Researcher: The target is a PAAR domain-containing protein from Osedax symbiont Rs1, and the binder is a nanobody.

Target sequence: MSYIIRQGDPTTTGGSVTQGHGLFETFGKPTTLEGMIATCPACKKGSGPIKPVSKRSCDVEGKVVIIQGDIVQCGCSPGANTVIATQFEATATA

Starting binder: QVQLQESGGGLVQAGGSLRLSCAASGTSVSINSMGWYRQAPGKERELVASITSSGRLYYADSVKGRFTISRDNAKNTVYLQMNSLKPEDTAVYYCAVLLLLGLHIDGSRLYWGQGTQVTVSS

In silico complex, binder last:
């Protein structure tokens, strides 16, 4: 199990998650789903979609929730930019 | 058992208005996130408007300023007021509710109504 990612959460390369789903809040912030965008200041592309690194059962619109450690597909080496949770109660199975 | 029943769709000329209704049973519209999705032929279903349990509103950019989501807790009903309709708004409109299973949200479920057709003619 790992912690759910929300709009505004940071990434390991200094970026931030820019999107969350309008129907789904976690502690007052929109919850982030697969394919939503995070920024990356460490590469020319500057941003990319967030991809899950594992299966999980919670989805909305056929897209799973994003949890801590999921990968931002920006211009960095694969796996270098990952999302970091800022809340530590709501979880989904990794 | 959650059931969502949409109504209020139909044929309307461009520039016109429609109000969609979604009567819910088996769940409460006051304590769950409720939304309206639409799906045009050959396109993916998209979230058009939503109101969360905390009252946060969302509107897709294509409908901002024209559509208004609201709820009537006494009737357990959610509405979508659609003004200044355009042919591009033609779609089947679905009411949706997201039910969460506490802090461990595995198996949380998005429930859909059967949909109501909206057709906007030029």
């Amino acid at each position: 199990m790992s912690y759910i990612i929300r709009q505004g959460d940071p990434t390991t390369t200094g970026g931030s998650v820019t999107q969350g789903h309008g129907l789904f809040e976690t502690f007052g912030k929109p919850t982030t789903l697969e394919g939503m965008i995070a920024t990356c200041p460490a590469c020319k592309k500057g941003s990319g979609p967030i991809k899950p690194v594992s299966k999980r059962s919670c989805d909305v619109e056929g897209k799973v929730v994003i949890i801590q450690g999921d990968i931002v597909q920006c211009g960095c080496s694969p796996g270098a930019n990952t999302v970091i949770a800022t809340q530590f109660e709501a979880t989904a199975t990794a | 058992q959650v059931q969502l029943q949409e109504s209020g769709g139909g044929l309307v000329q461009a520039g016109g208005s429609l109000r969609l209704s979604c009567a819910a049973s088996g769940t409460s519209v006051s304590i769950n996130s409720m939304g309206w999705y639409r799906q045009a032929p050959g396109k993916e279903r998209e979230l058009v408007a939503s109101i969360t349990s905390s009252g946060r509103l969302y509107y897709a950019d294509s409908v901002k300023g024209r559509f208004t989501i609201s709820r009537d807790n006494a009737k357990n009903t959610v509405y979508l007021q659609m003004n200044s309709l355009k042919p591009e708004d033609t779609a089947v409109y679905y009411c949706a509710v997201l039910l969460l299973l506490g802090l461990h949200i595995d198996g949380s479920r998005l429930y859909w109504g059967q949909g109501t057709q909206v057709t906007v003619s030029s």

All structures and binding outcomes here come from computation, and none is a measurement.

Numbering the nanobody sequentially, is the R56G design a stronger or weaker binder than the starting one?

Modeller: Weaker, by prediction. The binder's R56, in CDR2, forms a salt bridge with the target's E25 and rests against E25 and P30. Glycine offers neither charge nor reach, and no reliable pose emerges. The starting design remains the current lead.

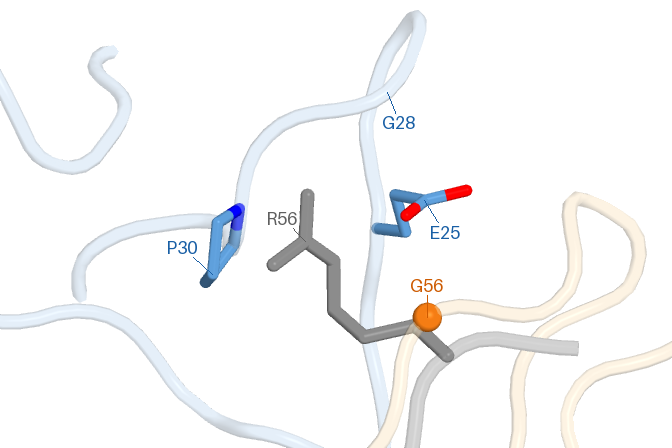
R56G beside target E25, G28 and P30, with the old side chain gray, the new one orange and target residues blue. These views use one predicted model apiece and draw its polar contacts as dashes; only those that persist from model to model count as bonds in the text.

Researcher: Is S33F with I105H likely to harm binding?

Modeller: Yes, likely very harmful. In CDR1, S33 hydrogen-bonds to the backbone of target L23. In CDR3, I105 sits against the target's hydrophobic I4, F24, C58 and V65. Phenylalanine may crowd the first site and histidine may be too polar for the second, but their effects cannot be separated, and the pose is uncertain.

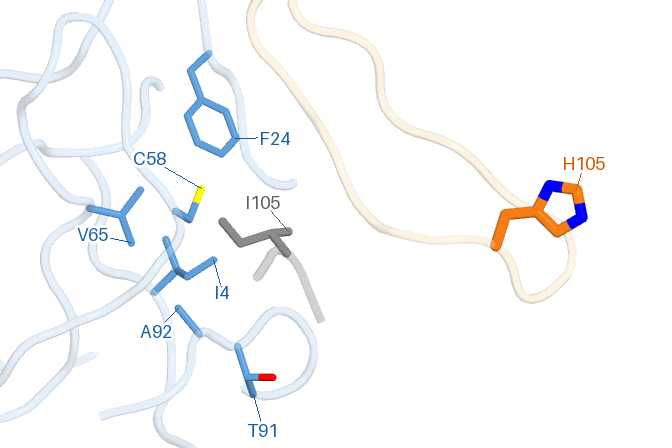
I105H, overlaid on the earlier pose, near target I4, F24, C58 and V65.

Researcher: After T52N, does the binder hold the target more or less avidly?

Modeller: Much less avidly, the prediction suggests. T52 in CDR2 both touches and hydrogen-bonds to target E25. Asparagine can also donate hydrogen bonds, but probably from the wrong position, and the design finds no convincing placement.

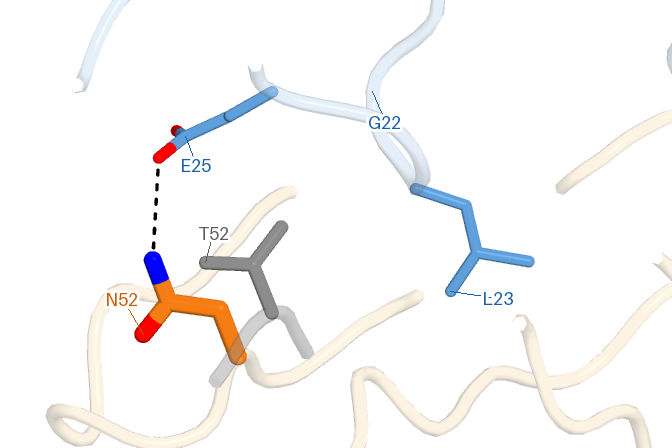
T52N with target G22, L23 and E25.

Researcher: Does D106R improve binding?

Modeller: No, predicted binding is about the same. D106 in CDR3 lies against target A92 and T93 and hydrogen-bonds to T93. Arginine bonds to the backbone of target A94 instead, while the binder's Y37 loses its bond to H21 and its H104 leaves M1. A negative charge seems unnecessary here, but the current lead keeps aspartate.

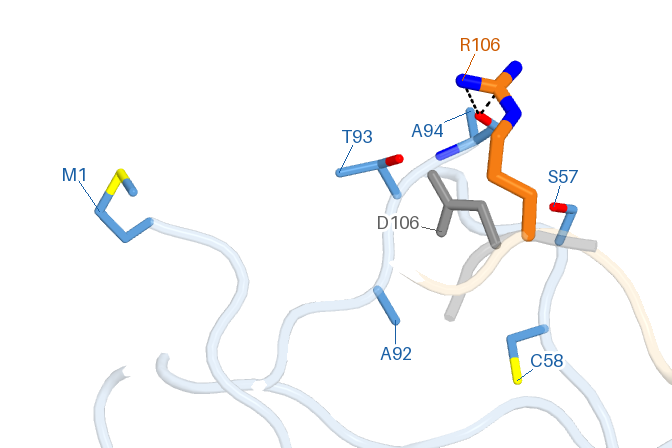
D106R near target A92, T93 and A94.

Researcher: Is the design with L103Y and I105P stronger or weaker than the current lead?

Modeller: Far weaker, as modelled, with no dependable pose. Both CDR3 residues pair their backbones with target T91, and L103 also touches target F27 and E89. Proline lacks the amide hydrogen for such pairing, a plausible cause, though the bulkier tyrosine could contribute.

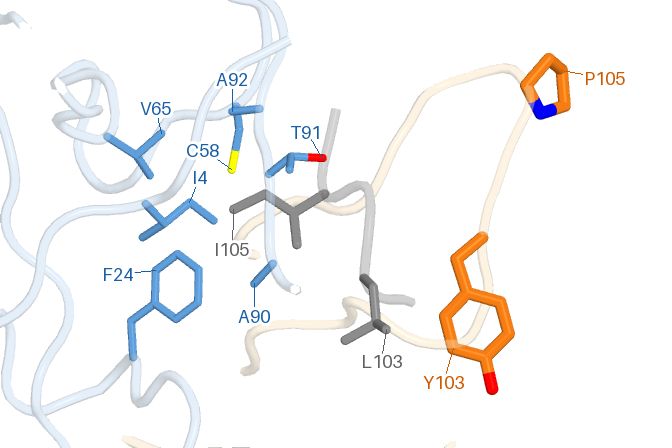
L103Y and I105P, overlaid on the earlier pose, near target I4, F24 and T91.

Researcher: Are G107R and L110E together likely to be harmful?

Modeller: Yes, a large loss is predicted. In CDR3, the G107 backbone bonds to target S57, while L110 grazes target L23, V60 and E61. Arginine may disturb the loop, and glutamate brings negative charge near E61. Either could explain the unresolved pose.

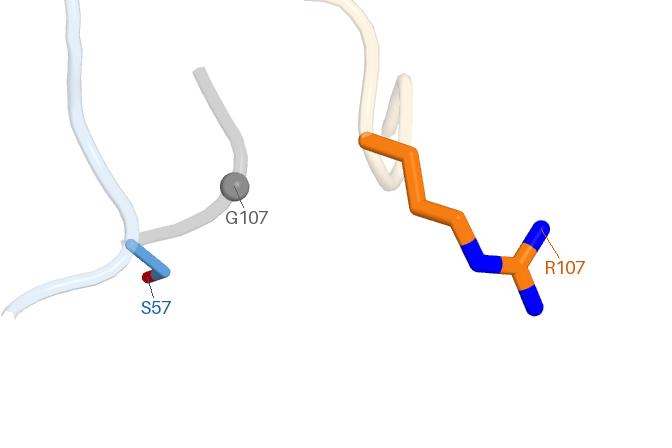
G107R, overlaid on the earlier pose, with target S57.

Researcher: Does S33K make binding more or less avid?

Modeller: It is expected to be far less avid. Serine sits right against target L23, bonding to its backbone. Lysine is probably too long for that space, and this replacement alone leaves the complex without a credible pose.

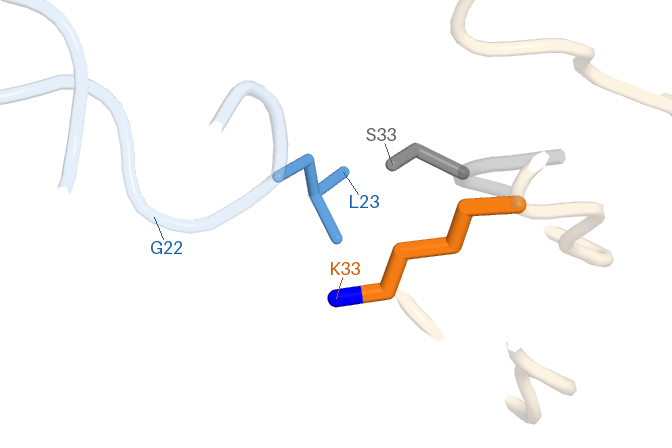
S33K beside target G22 and L23.

Researcher: Is S50D an improvement?

Modeller: No, a large predicted regression. S50 in CDR2 bonds to the backbone of target G22 and touches L23. Aspartate cannot normally donate a hydrogen bond and would probably bury a charge beside leucine. No trustworthy pose results.

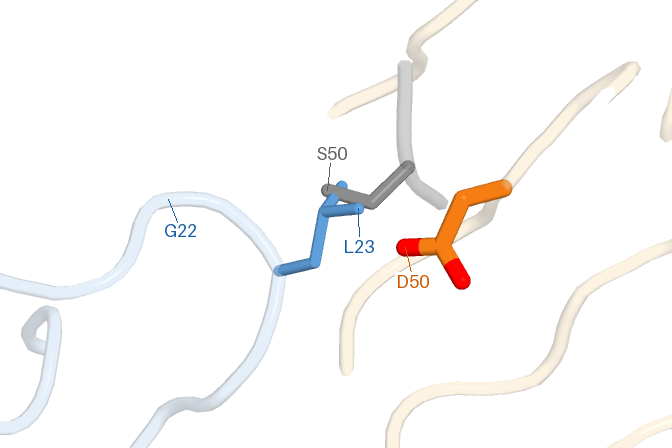
S50D beside target G22 and L23.

Researcher: Do Y58Q and L100M give a stronger or weaker binder?

Modeller: A much weaker one in the prediction. Y58 in CDR2 covers target G22, and L100 in CDR3 meets target F24. Both new side chains are more flexible, and glutamine gives up a flat ring that suits glycine. The pose is unsettled, and neither replacement can be singled out.

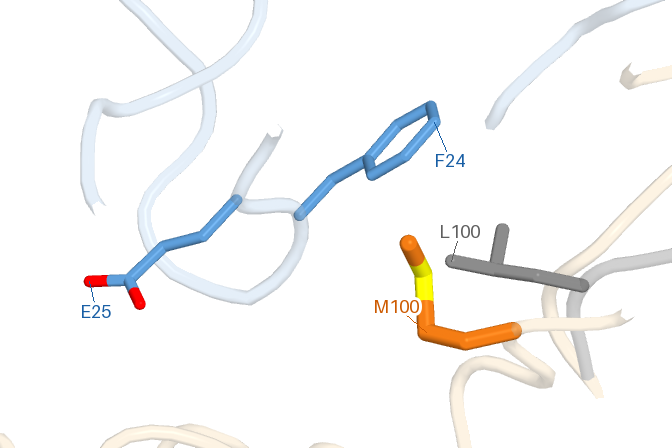
L100M near target F24 and E25.

Researcher: Is H104N with I105V likely to hurt binding?

Modeller: No, it is likely highly beneficial, and both replacements enter the current lead. N104 keeps the hydrogen bond to target T91 but leaves M1. V105 keeps its backbone pairing with T91 and its contact with target I4 and C58, giving up F24 and V65. The binder's L110 settles against L23, while its R56 leaves P30 and its L98 leaves V60. Smaller side chains may seat CDR3 better, but the contacts do not explain so large a gain or show which replacement supplies it.

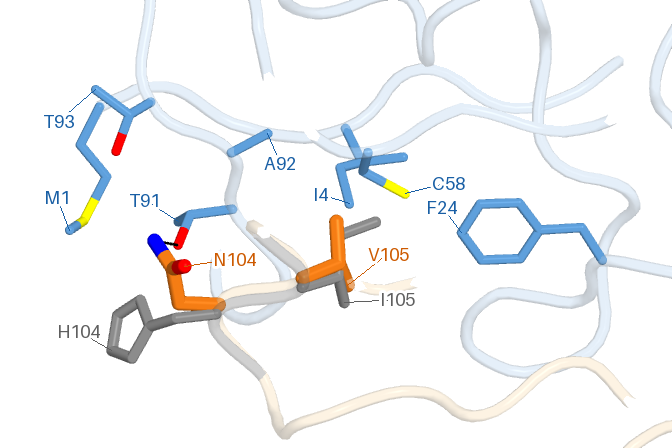
H104N and I105V near target M1, I4, F24, C58 and T91.

Researcher: After G107Y, is binding more or less avid?

Modeller: Less avid, the model suggests. The backbone bond to target S57 disappears, and tyrosine finds no lasting partner. Binder N104 also releases T91, and L110 leaves L23 and V60. V105 gains target F24 and A92, and R56 regains P30, apparently without compensating.

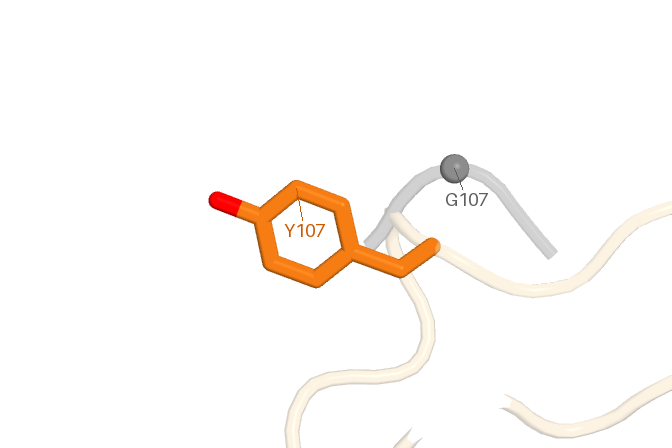
G107Y, with the old binder overlaid on the new pose and no target residue close enough to draw.

Researcher: Do N104Q and G107N improve on the current lead?

Modeller: No, they bring a large computed regression. The longer Q104 only brushes target T91, where asparagine makes a hydrogen bond. N107 loses the bond to target S57, and binder L110 again leaves L23 and V60. This resembles the G107Y shift, so glutamine's share is unclear.

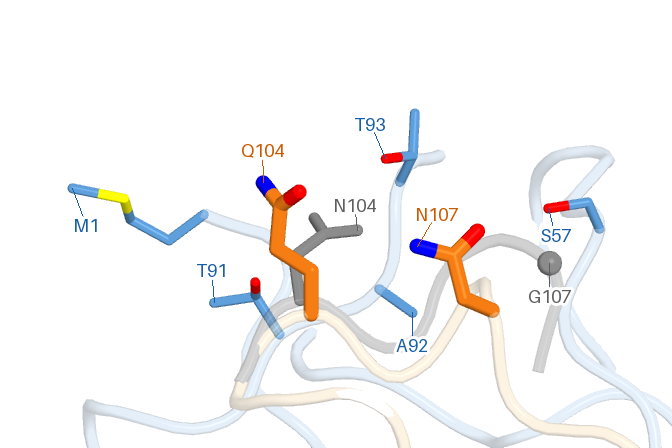
N104Q and G107N near target S57, T91 and A92.

Researcher: Is the R56D design stronger or weaker?

Modeller: Predicted to be far weaker, with no reliable docking. In the current lead, R56 pairs with target E25 and bonds to the backbone of G28. Aspartate would repel E25. Together with R56G, this suggests the site wants a long, positive side chain.

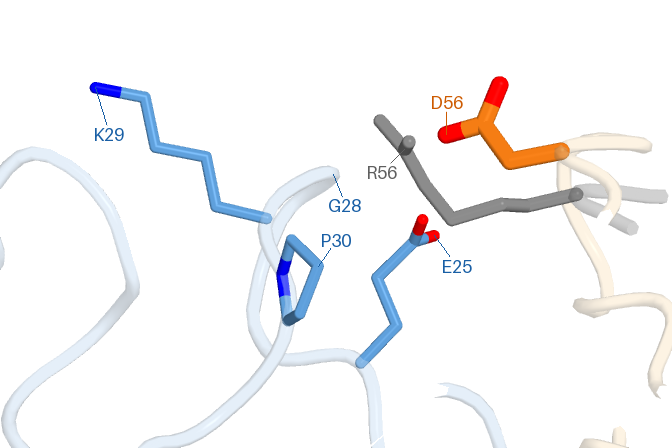
R56D near target E25, G28, K29 and P30.

Researcher: Is S28D with G107E likely to be harmful?

Modeller: Yes, likely harmful. Binder position 28, in CDR1, makes no stable contact with either side chain. E107 loses the bond to target S57, while binder N104, L110 and R56 lose their holds on T91, L23 and G28, respectively. The loop may depend on glycine's backbone freedom, though S28D could also contribute.

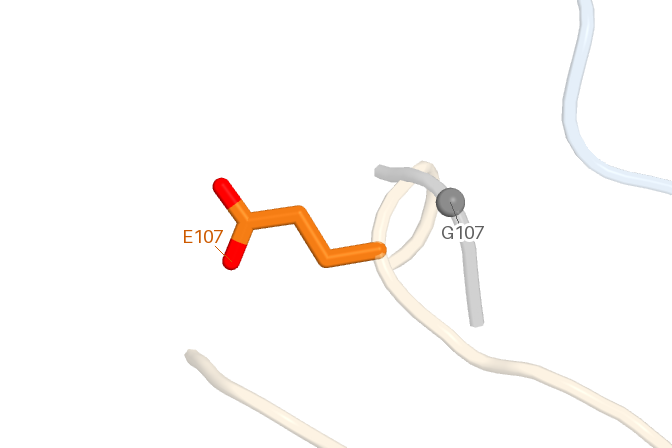
G107E, with the old binder overlaid on the new pose and no target residue close enough to draw.

Researcher: Does V105L leave the binder more or less avid?

Modeller: Much less avid, according to the model. Leucine keeps target I4, C58 and the T91 backbone pairing, and adds F24. But its binder neighbours lose hydrogen bonds, N104 to T91 and G107 to S57. Valine branches close to the backbone, and leucine's different shape probably nudges the loop out of place.

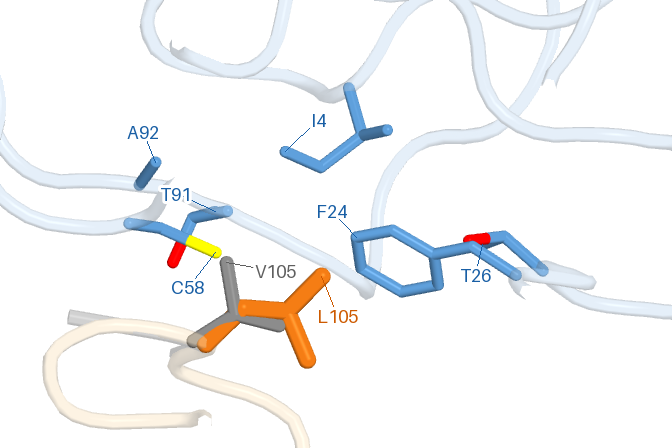
V105L among target I4, F24, C58 and T91.

Researcher: Does S108G represent an improvement?

Modeller: Yes, a predicted improvement, and it joins the current lead. S108 in CDR3 only skims target S57, C58 and D59, whereas G108 forms a backbone-to-backbone hydrogen bond with D59. Glycine probably lets the main chain turn and approach more closely.

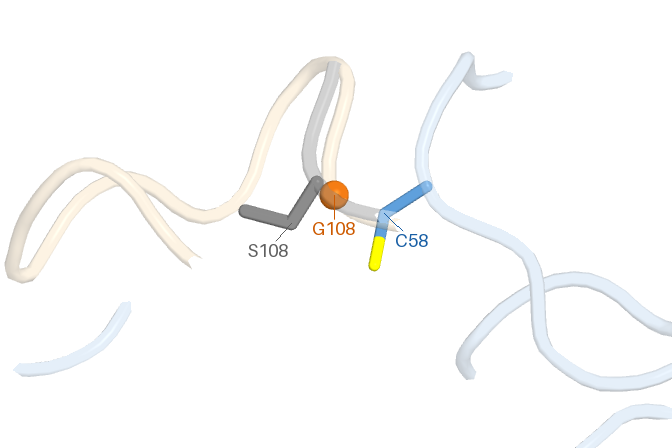
S108G beside target C58.

Researcher: Is R109N stronger or weaker than the current lead?

Modeller: Far weaker in the calculation. Both side chains make only marginal contact with target D59 from CDR3, so direct contacts do not explain the drop. Arginine may offer longer-range attraction to that aspartate or support the loop.

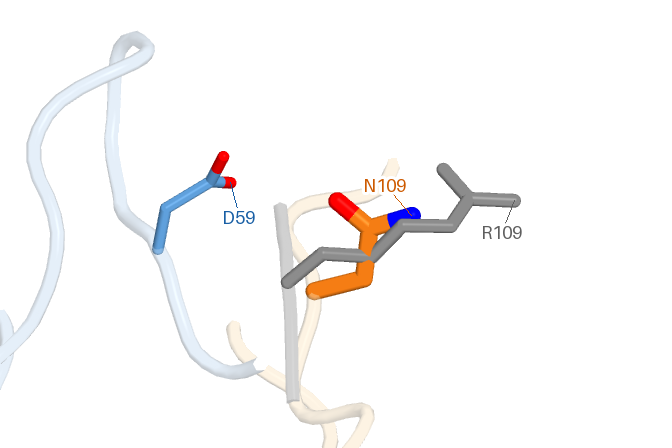
R109N near target D59.

Researcher: Is S33I likely to damage binding?

Modeller: Yes, likely severely. Isoleucine might seem a good partner for target L23, but it adds bulk and removes the hydroxyl that bonds to that residue's backbone. The model cannot place this design with confidence.

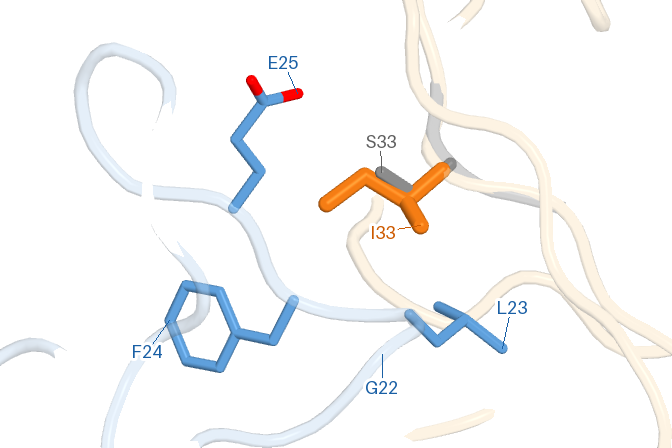
S33I, overlaid on the earlier pose, near target G22, L23 and F24.

Researcher: After S33M and D106Q, is binding more or less avid?

Modeller: Far less avid by prediction, and the pose is again uncertain. The replacements alter the binder's hydrogen-bonding partners for target L23 and T93. Methionine is the likelier cause, since larger residues at 33 consistently fare badly and 106 tolerates arginine, but neither is examined alone.

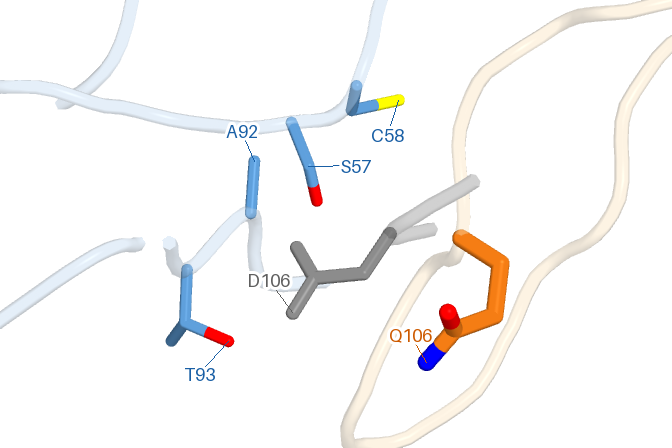
D106Q near target S57, A92 and T93.

Researcher: Which design comes out best overall?

Modeller: The one carrying H104N, I105V and S108G. It is predicted to bind far better than the start, with moderate confidence in its interface.

Final binder: QVQLQESGGGLVQAGGSLRLSCAASGTSVSINSMGWYRQAPGKERELVASITSSGRLYYADSVKGRFTISRDNAKNTVYLQMNSLKPEDTAVYYCAVLLLLGLNVDGGRLYWGQGTQVTVSS

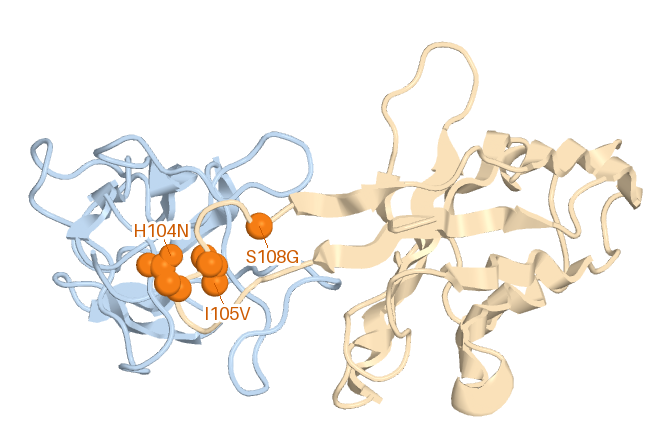
The final complex, with the target pale blue, the binder pale orange and side chains that differ from the start as orange spheres.

Researcher: What does this target want from a binder?

Modeller: The predictions favor small hydroxyl residues along the target's G22 to E25 loop: serine at binder positions 33 and 50, and threonine at 52. Positively charged R56 complements target E25. Binder S54 also bonds to E25, and framework Y37 and L47 meet the target around H21 to L23, though those three are never varied. Y58, L98, L100 and L110 supply the surrounding nonpolar contact.

In CDR3, the predictions favor backbone pairing, with L103 and V105 against target T91, and glycines at 107 and 108 against S57 and D59. Compact valine suits 105, alongside asparagine at 104. Arginine is worth keeping at 109, while 106 accepts either aspartate or arginine.

The predictions argue against bulk at 33, negative charge at 50 or 56, asparagine at 52 or 109, leucine at 105 and replacing glycine at 107. They also discourage adding hydrophobic contact at the expense of the loop's hydrogen bonds.